The target is a Streptomyces protein of peptidase inhibitor family I36: MRSARTLARTVCATAVLGTTVALGTGPVSAAPATTTASCAYPYVCIQRLSDGVIIGRFQDVTSGYQDLPSRPSNVNIINTRHDDVAYIRYGNGSKVCVAPDSTFYIKDYVLTGIRISSSATCS

The starting binder is an 82-residue minibinder: QDYSFYKGMSRAEFQKYFQDFQRNFQNSMSPGGIMQAFGGPPKSPKDKKKMKKFKQDMQAPYRDFLEMRREYEAEKAAEEAQ

Predicted starting complex, target first:
Amino acid sequence: MRSARTLARTVCATAVLGTTVALGTGPVSAAPATTTASCAYPYVCIQRLSDGVIIGRFQDVTSGYQDLPSRPSNVNIINTRHDDVAYIRYGNGSKVCVAPDSTFYIKDYVLTGIRISSSATCS
Amino acid sequence: QDYSFYKGMSRAEFQKYFQDFQRNFQNSMSPGGIMQAFGGPPKSPKDKKKMKKFKQDMQAPYRDFLEMRREYEAEKAAEEAQ
Repeated sequence: MRSARTLARTVCATAVLGTTVALGTGPVSAAPATTTASCAYPYVCIQRLSDGVIIGRFQDVTSGYQDLPSRPSNVNIINTRHDDVAYIRYGNGSKVCVAPDSTFYIKDYVLTGIRISSSATCS
Repeated sequence: QDYSFYKGMSRAEFQKYFQDFQRNFQNSMSPGGIMQAFGGPPKSPKDKKKMKKFKQDMQAPYRDFLEMRREYEAEKAAEEAQ
């Protein structure tokens, strides 16, 4: 006859908070209120400036650059790490450094690579 | 500017966003940052020219950020006047 609907809704709301961790554009539902969810530790995230959507997330410290085949542009780089810088390679081959615990606004450059370093400073 | 994501930031969040931009911009424009961007000191007049162009080109994102800050402050002032 009647269904107990109250408890299921509470549980679903809690579980939805975790779905923003998906890589790339994420497999979140078609109309989630959290499509602009914040970038969480330990990630370095690429956030599209046009709508604030996280379009890439990285957590591995590597010796080389990880390629960005989508060649994004007009993004924030959000570095949530506390002791690791993130290096960004541009399409022209030049590179910039994003300090720990910081966000860097990048406009008018195509990004081709990202590398999380164990270095705590941009030098 | 067509971007609207920053309009949901508190004043404190936007201030940190601006401070982060300034720090990372200054680091990128420092002698060490330029050397890192180009893999070492300039070895020729062409290398020096590329470094100078990079510094000039980076001024455009800086000016864009300052305009975004003006727009943010105007929007927040309008909200507070309501």

The site centres on the target strand from Asp101 to Ile106, with neighbouring strands and the loops around Leu49 and Lys107. The binder meets it with an N-terminal loop and three helices. All the structures and binding effects we discuss are computed; none is measured.

## Round 1

We begin with D20N/R23L/N27D in the first helix. Binder Asp20 rests against target Ser102 and Thr103, hydrogen-bonding to the latter's backbone. Arg23 grazes the target's Ala99–Ser102 stretch, and Asn27 its Cys122.

The modelled interface deteriorates sharply, leaving no reliable placement. Losing Asp20's carboxylate may matter, though the edits cannot be separated.

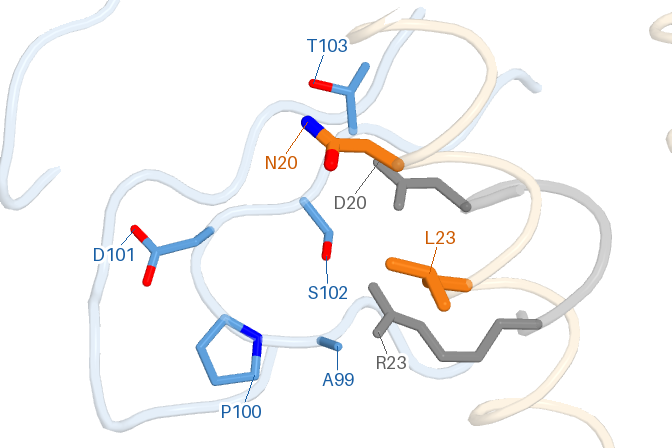
D20N and R23L near target Ala99 to Thr103, with old side chains gray, new ones orange and target residues blue. Each close-up shows one of several predicted models, with close polar atoms joined by dashes; the description keeps to bonds found in a majority of the models.

## Round 2

Next comes Y3L/F5N/P61G/F65E. Binder Tyr3 and Phe5 lie against target Leu49, with Tyr3 also reaching Ser50 and Lys107. Pro61 skims target Tyr105 and Lys107, while Phe65 leans on Tyr105.

The calculation strongly disfavors this variant and finds no dependable pose. Stripping aromatic rings from two hydrophobic patches is a plausible cause.

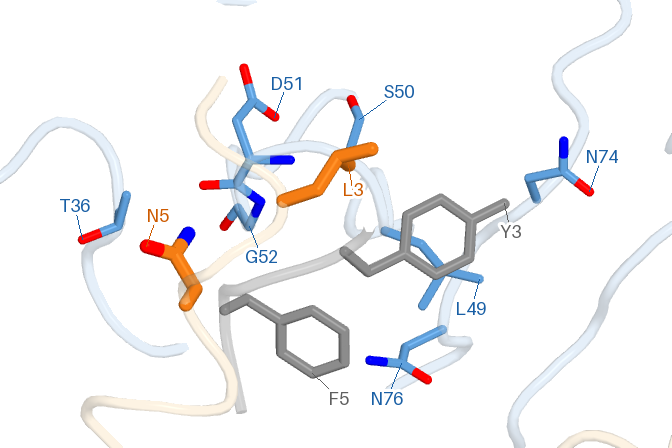
Y3L and F5N, overlaid on the earlier pose, near target Leu49 to Gly52.

## Round 3

In Y17F/D20Q, we edit Asp20 again, along with binder Tyr17, which hydrogen-bonds to target Asn76 and contacts Thr103 and Tyr105.

The predicted effect is strongly negative, with the docking left uncertain. Phenylalanine lacks tyrosine's hydroxyl, and glutamine is longer than aspartate and uncharged, so either could disrupt a closely fitted hydrogen bond.

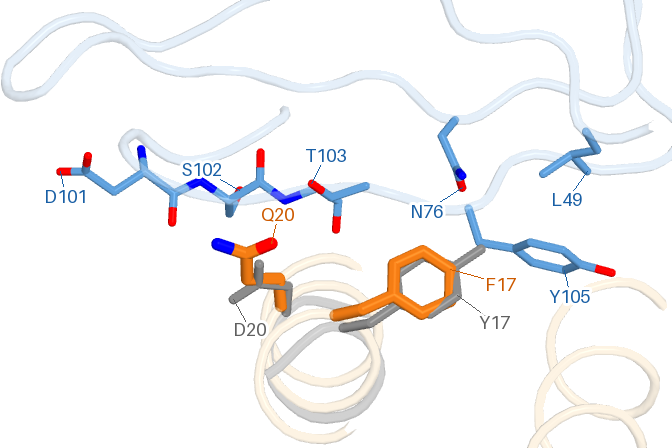
D20Q and Y17F, overlaid on the earlier pose, near target Asn76, Ser102 and Thr103.

## Round 4

D2N/K50D changes a loop residue and a third-helix residue of the binder, neither in lasting contact with the target.

The variant outperforms the start in silico and becomes the working design. The new side chains also stay clear, and binder Asp64 stops nestling against target Lys107. The contacts do not explain the gain.

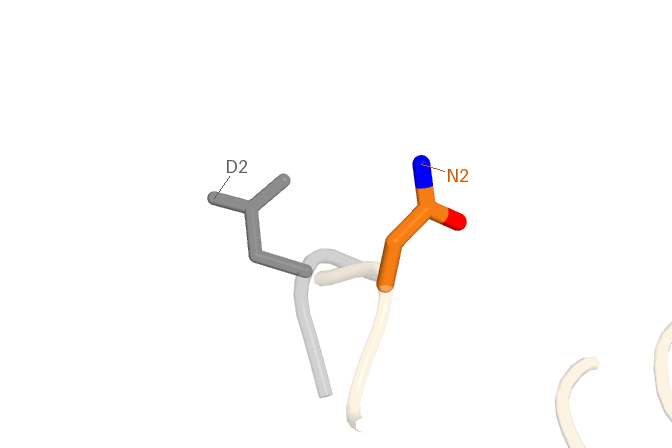
D2N, with no target residue close enough to draw.

## Round 5

Now take Y17N/D57N/D64S. Besides Tyr17, this alters binder Asp57, which brushes target Tyr109, and Asp64, which touches target Tyr105 and forms a salt bridge with Lys107 near the like-charged Asp108.

These edits are expected to reduce affinity greatly. Asn57 and Ser64 hydrogen-bond to Tyr109 and Tyr105 respectively, but the salt bridge disappears and Asn17 scarcely reaches the target. The new bonds apparently cannot offset those losses.

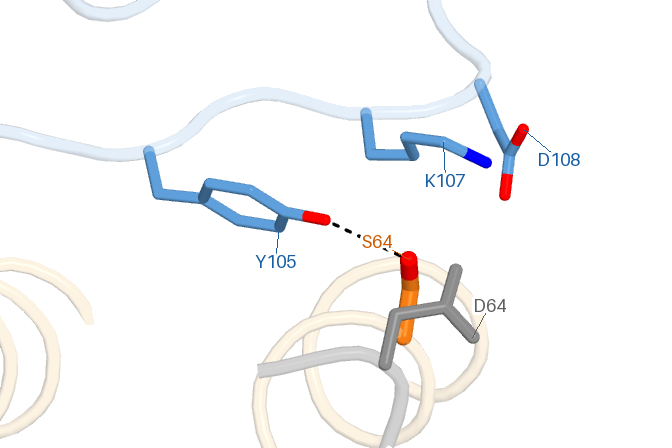
D64S beside target Tyr105, Lys107 and Asp108.

## Round 6

S4G/A60K/P61N/E71D involves mostly light contacts: binder Ser4 with target Ser50, Ala60 with target Asp108, and Pro61 with target Tyr105, Lys107 and Tyr109. Binder Glu71 has no stable partner.

The modelled interface improves, and we carry all four edits forward. Gly4 and Phe5 form backbone hydrogen bonds with the target's Leu49 loop. Lys60 makes a salt bridge with Asp108, despite nearby Lys107, and Asn61 bonds to the backbone of Tyr105 and Lys107. Asp71 stays clear. Added polar pairing probably helps, but no single edit can claim the credit.

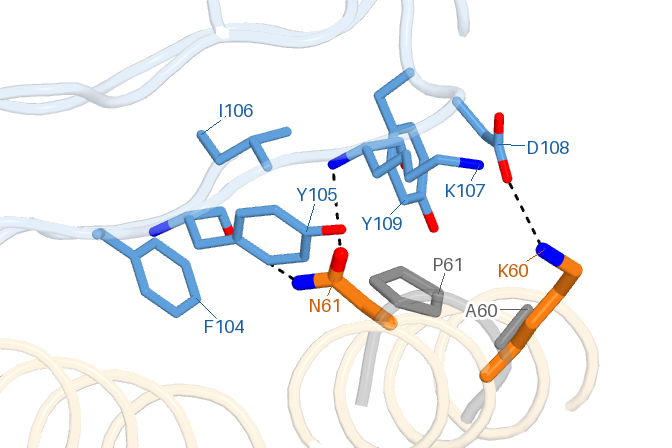
P61N and A60K along target Tyr105 to Tyr109.

## Round 7

With Y3F/F21H we change two binder aromatics. Tyr3 now touches target Leu49 and Tyr105, and Phe21 sits against target Phe104 and Tyr105.

The predicted effect is neutral, so the working design stays. Phe3 keeps its neighbours and adds Lys107. His21 preserves the packing and hydrogen-bonds to Tyr105's backbone, suggesting that another flat ring can serve here.

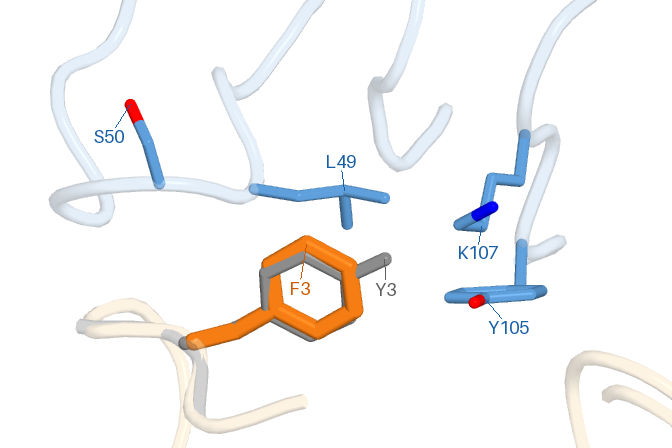
Y3F near target Leu49, Ser50, Tyr105 and Lys107.

## Round 8

Y3D/N61L replaces the binder ring beside target Leu49 and the amide bonded to the backbone of target Tyr105 and Lys107.

The calculation has no real preference, and we keep neither edit. Asp3 still touches Leu49, while Leu61 lies along Tyr105, Ile106 and Lys107. Hydrophobic contact may compensate for the lost hydrogen bonds.

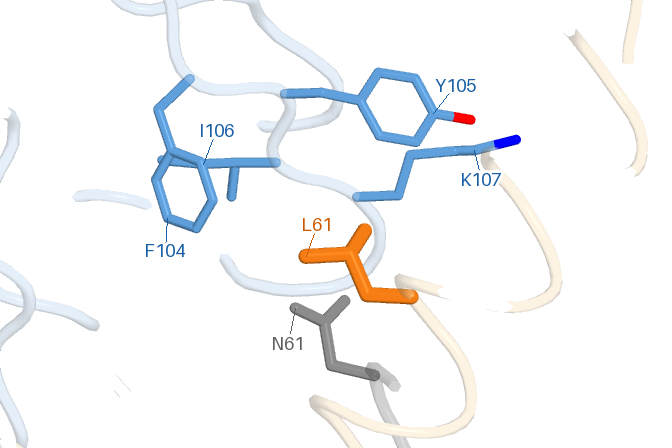
N61L beside target Phe104 to Lys107.

## Round 9

Consider F21L/F54Y. Binder Phe21 covers target Phe104 and Tyr105, and Phe54, in the third helix, rests on target Val96.

This pair underperforms by a wide margin in silico. Leu21 keeps those neighbours, but Tyr54 moves to target Ser94, and binder Asp20 loses its packing against Thr103. Leucine may fit the aromatic patch less well, or the added hydroxyl may be unwelcome near Val96.

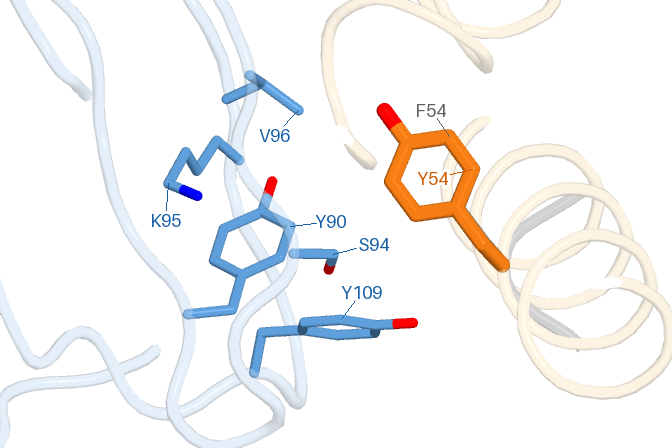
F54Y among target Tyr90, Ser94, Val96 and Tyr109.

## Round 10

F21Q/R23K/S28P/F54R edits the same phenylalanines, plus binder Arg23, which contacts target Ala99, and Ser28, at the fringe of target Val96 and Phe104.

A large reduction in affinity is predicted, and the binder shifts. Gln21 hydrogen-bonds to the target strand's backbone and Arg54 to Ser94, but Lys23 and Pro28 lose touch, and binder Asp20 and Asn24 shed packing. Proline may distort the helix, and polar side chains may cover these hydrophobic patches poorly.

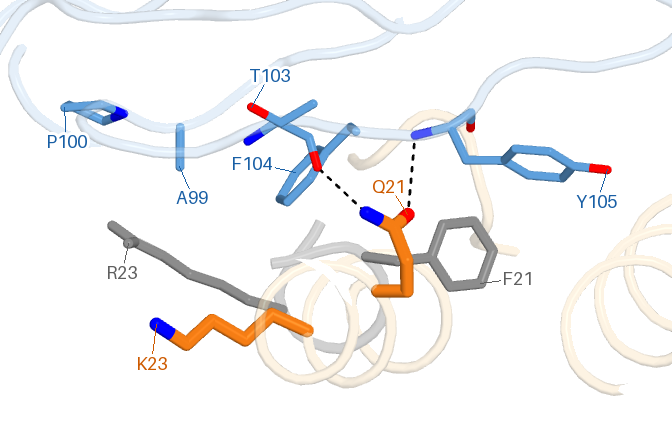
F21Q and R23K near target Ala99, Pro100 and Thr103 to Tyr105.

## Round 11

In Y3R/N27Y, we return to binder Tyr3, against target Leu49 and Tyr105, and to Asn27, just within reach of target Cys122.

The modelled interface is about as good as before, and the working design stands. Arg3 only grazes Ser50, whereas Tyr27 spreads over target Cys97, Cys122 and Ser123 and bonds to Cys122's backbone. Gain and loss may cancel, or both positions may matter little.

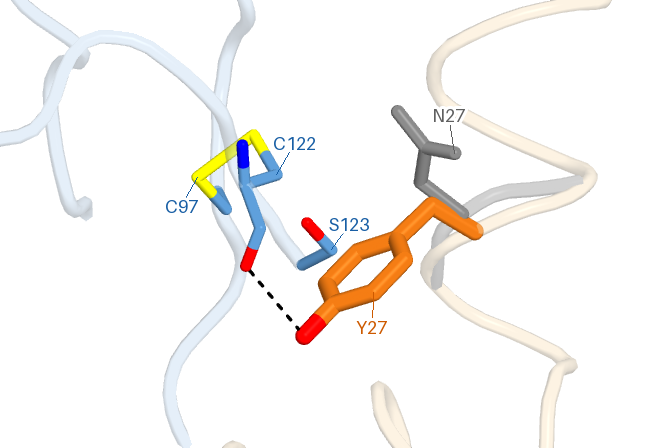
N27Y beside target Cys97, Cys122 and Ser123.

## Round 12

We turn to G4S/S28M/S30N/Q36D. Binder Gly4 pairs with the backbone of target Leu49 and Ser50, and Ser28 skims target Val96 and Phe104. Binder Ser30 has no regular partner, and Gln36 lies against target Tyr87 and hydrogen-bonds to it.

Expected affinity is essentially unchanged, so nothing is adopted. Ser4 retains bonding to Ser50, Met28 settles against Val96 and Phe104, Asn30 stays free, and the shorter Asp36 leaves Tyr87. Again, this may be an even trade.

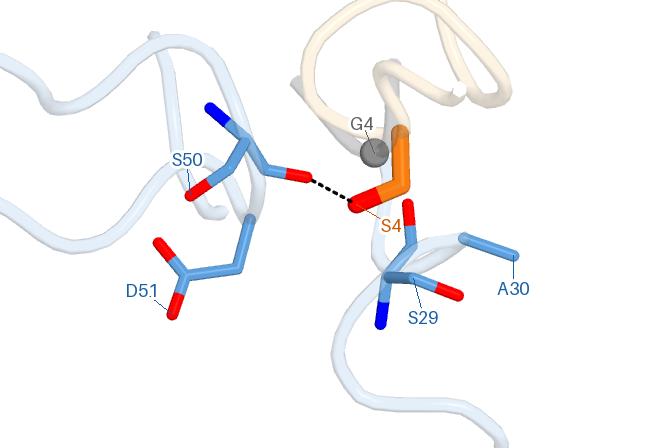
G4S near target Ser50 and Asp51, with the old binder overlaid on the new pose.

## Round 13

G4N/F38L/K60R/M68L alters Gly4's backbone pairing and three other binder contacts: Phe38 with target Ser94, Lys60 with target Asp108, and Met68 with target Tyr105.

In silico the variant roughly ties with the working design, which we retain. Leu68 still meets Tyr105, but Leu38 loses contact, the loop's backbone bonds vanish, and Arg60 forms no salt bridge. Those interactions seem less essential than their appearance in round 6 suggested.

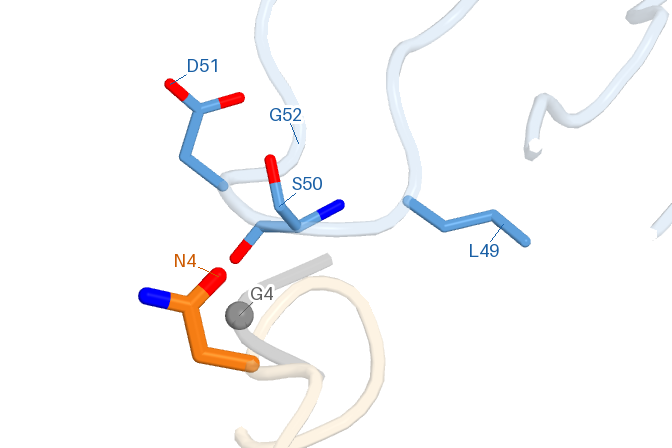
G4N beside target Leu49 to Gly52.

## Round 14

S28A/Q36E/F38L revisits binder Ser28 near target Val96 and Phe104, Gln36 on target Tyr87, and Phe38 on target Ser94.

The calculation favors this combination, making it the new working design. Ala28 just reaches Val96, Glu36 lies against Tyr87 without the hydrogen bond, and Leu38 is off the target. Binder Met58 gains target Tyr90, but other packing is lost, so the contacts offer no clear explanation. Alanine might stabilize the first helix.

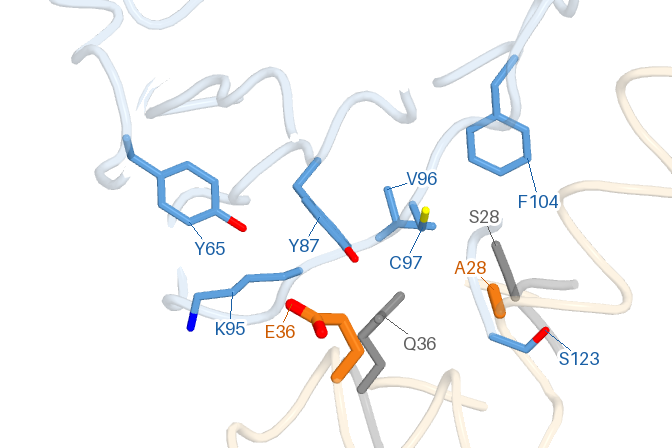
Q36E and S28A near target Tyr87, Lys95, Val96 and Phe104.

## Round 15

Next is F5Y/D20A/F54H/D64L. Binder Phe5 touches target Leu49 and pairs with its backbone, while Asp20 holds target Ser102 and Thr103. Phe54 now only brushes target Ser94 and Lys95, and Asp64 adjoins target Lys107.

The predicted effect is heavily negative, and no trustworthy pose emerges. Alanine cannot supply Asp20's side-chain hydrogen bond, a likely contributor, although the other three positions have also featured in large setbacks.

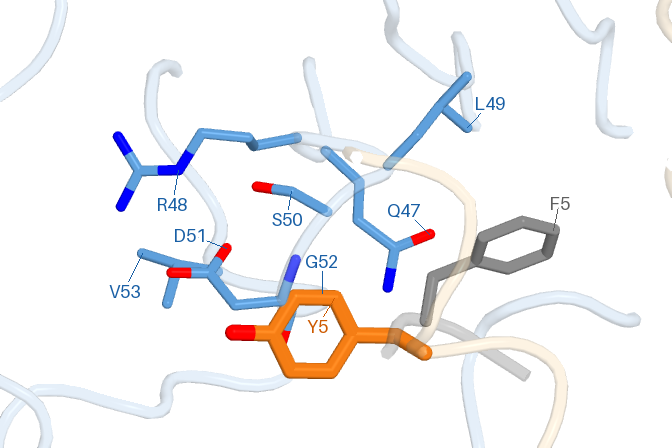
F5Y, overlaid on the earlier pose, near target Gln47 to Val53.

## Round 16

G32E/I34L/L66E changes two residues in the binder's second helix and one in its third, none persistently touching the target.

The modelled interface neither improves nor deteriorates appreciably, and the edits are set aside. Glu32 reaches target Ser123, while Leu34 and Glu66 remain away. A contact with the end of the target chain apparently adds little.

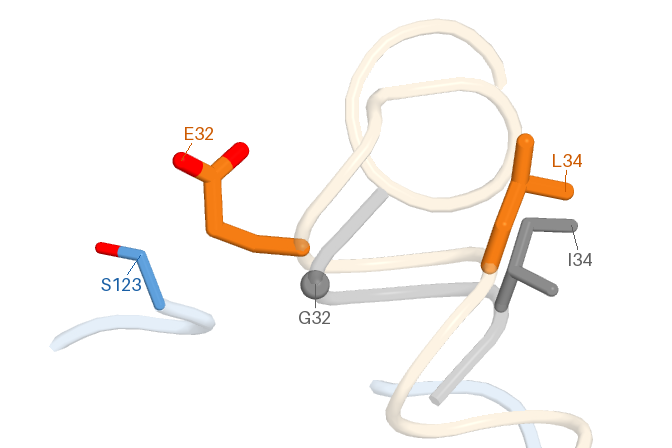
G32E and I34L, with target Ser123.

## What the target wants

The best design overall comes from round 14 and includes the edits of rounds 4 and 6. It far outperforms the start in silico, with a confidently predicted interface: QNYGFYKGMSRAEFQKYFQDFQRNFQNAMSPGGIMEALGGPPKSPKDKKDMKKFKQDMQKNYRDFLEMRRDYEAEKAAEEAQ

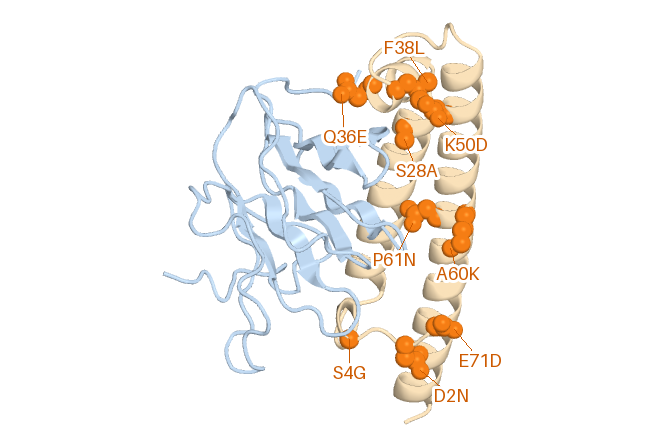
The final complex, with the target pale blue, the binder pale orange and side chains that differ from the start as orange spheres.

The predictions favor a first helix fitted closely to the target's central strand. On the binder, that means Tyr17 bonding to target Asn76, Asp20 to the Thr103 backbone, and a flat ring at 21, phenylalanine or histidine, over Phe104 and Tyr105. Binder Lys16 and Asn24 add hydrogen bonds but were never varied.

Around that core, the favored design has hydrophobic cover from binder Phe5 on target Leu49, and from Phe65 and Met68 on target Tyr105, where Leu68 also serves. Binder Gly4, Lys60 and Asn61 provide polar pairing that appears replaceable, and position 3 accepts varied chemistry.

The calculations argue against replacing binder Phe5, Tyr17, Asp20, Phe54 or Asp64, against giving up the ring at 21, and against trading hydrophobic cover for polar side chains. Each such change came with large predicted losses, though always alongside other edits, so individual blame remains an inference.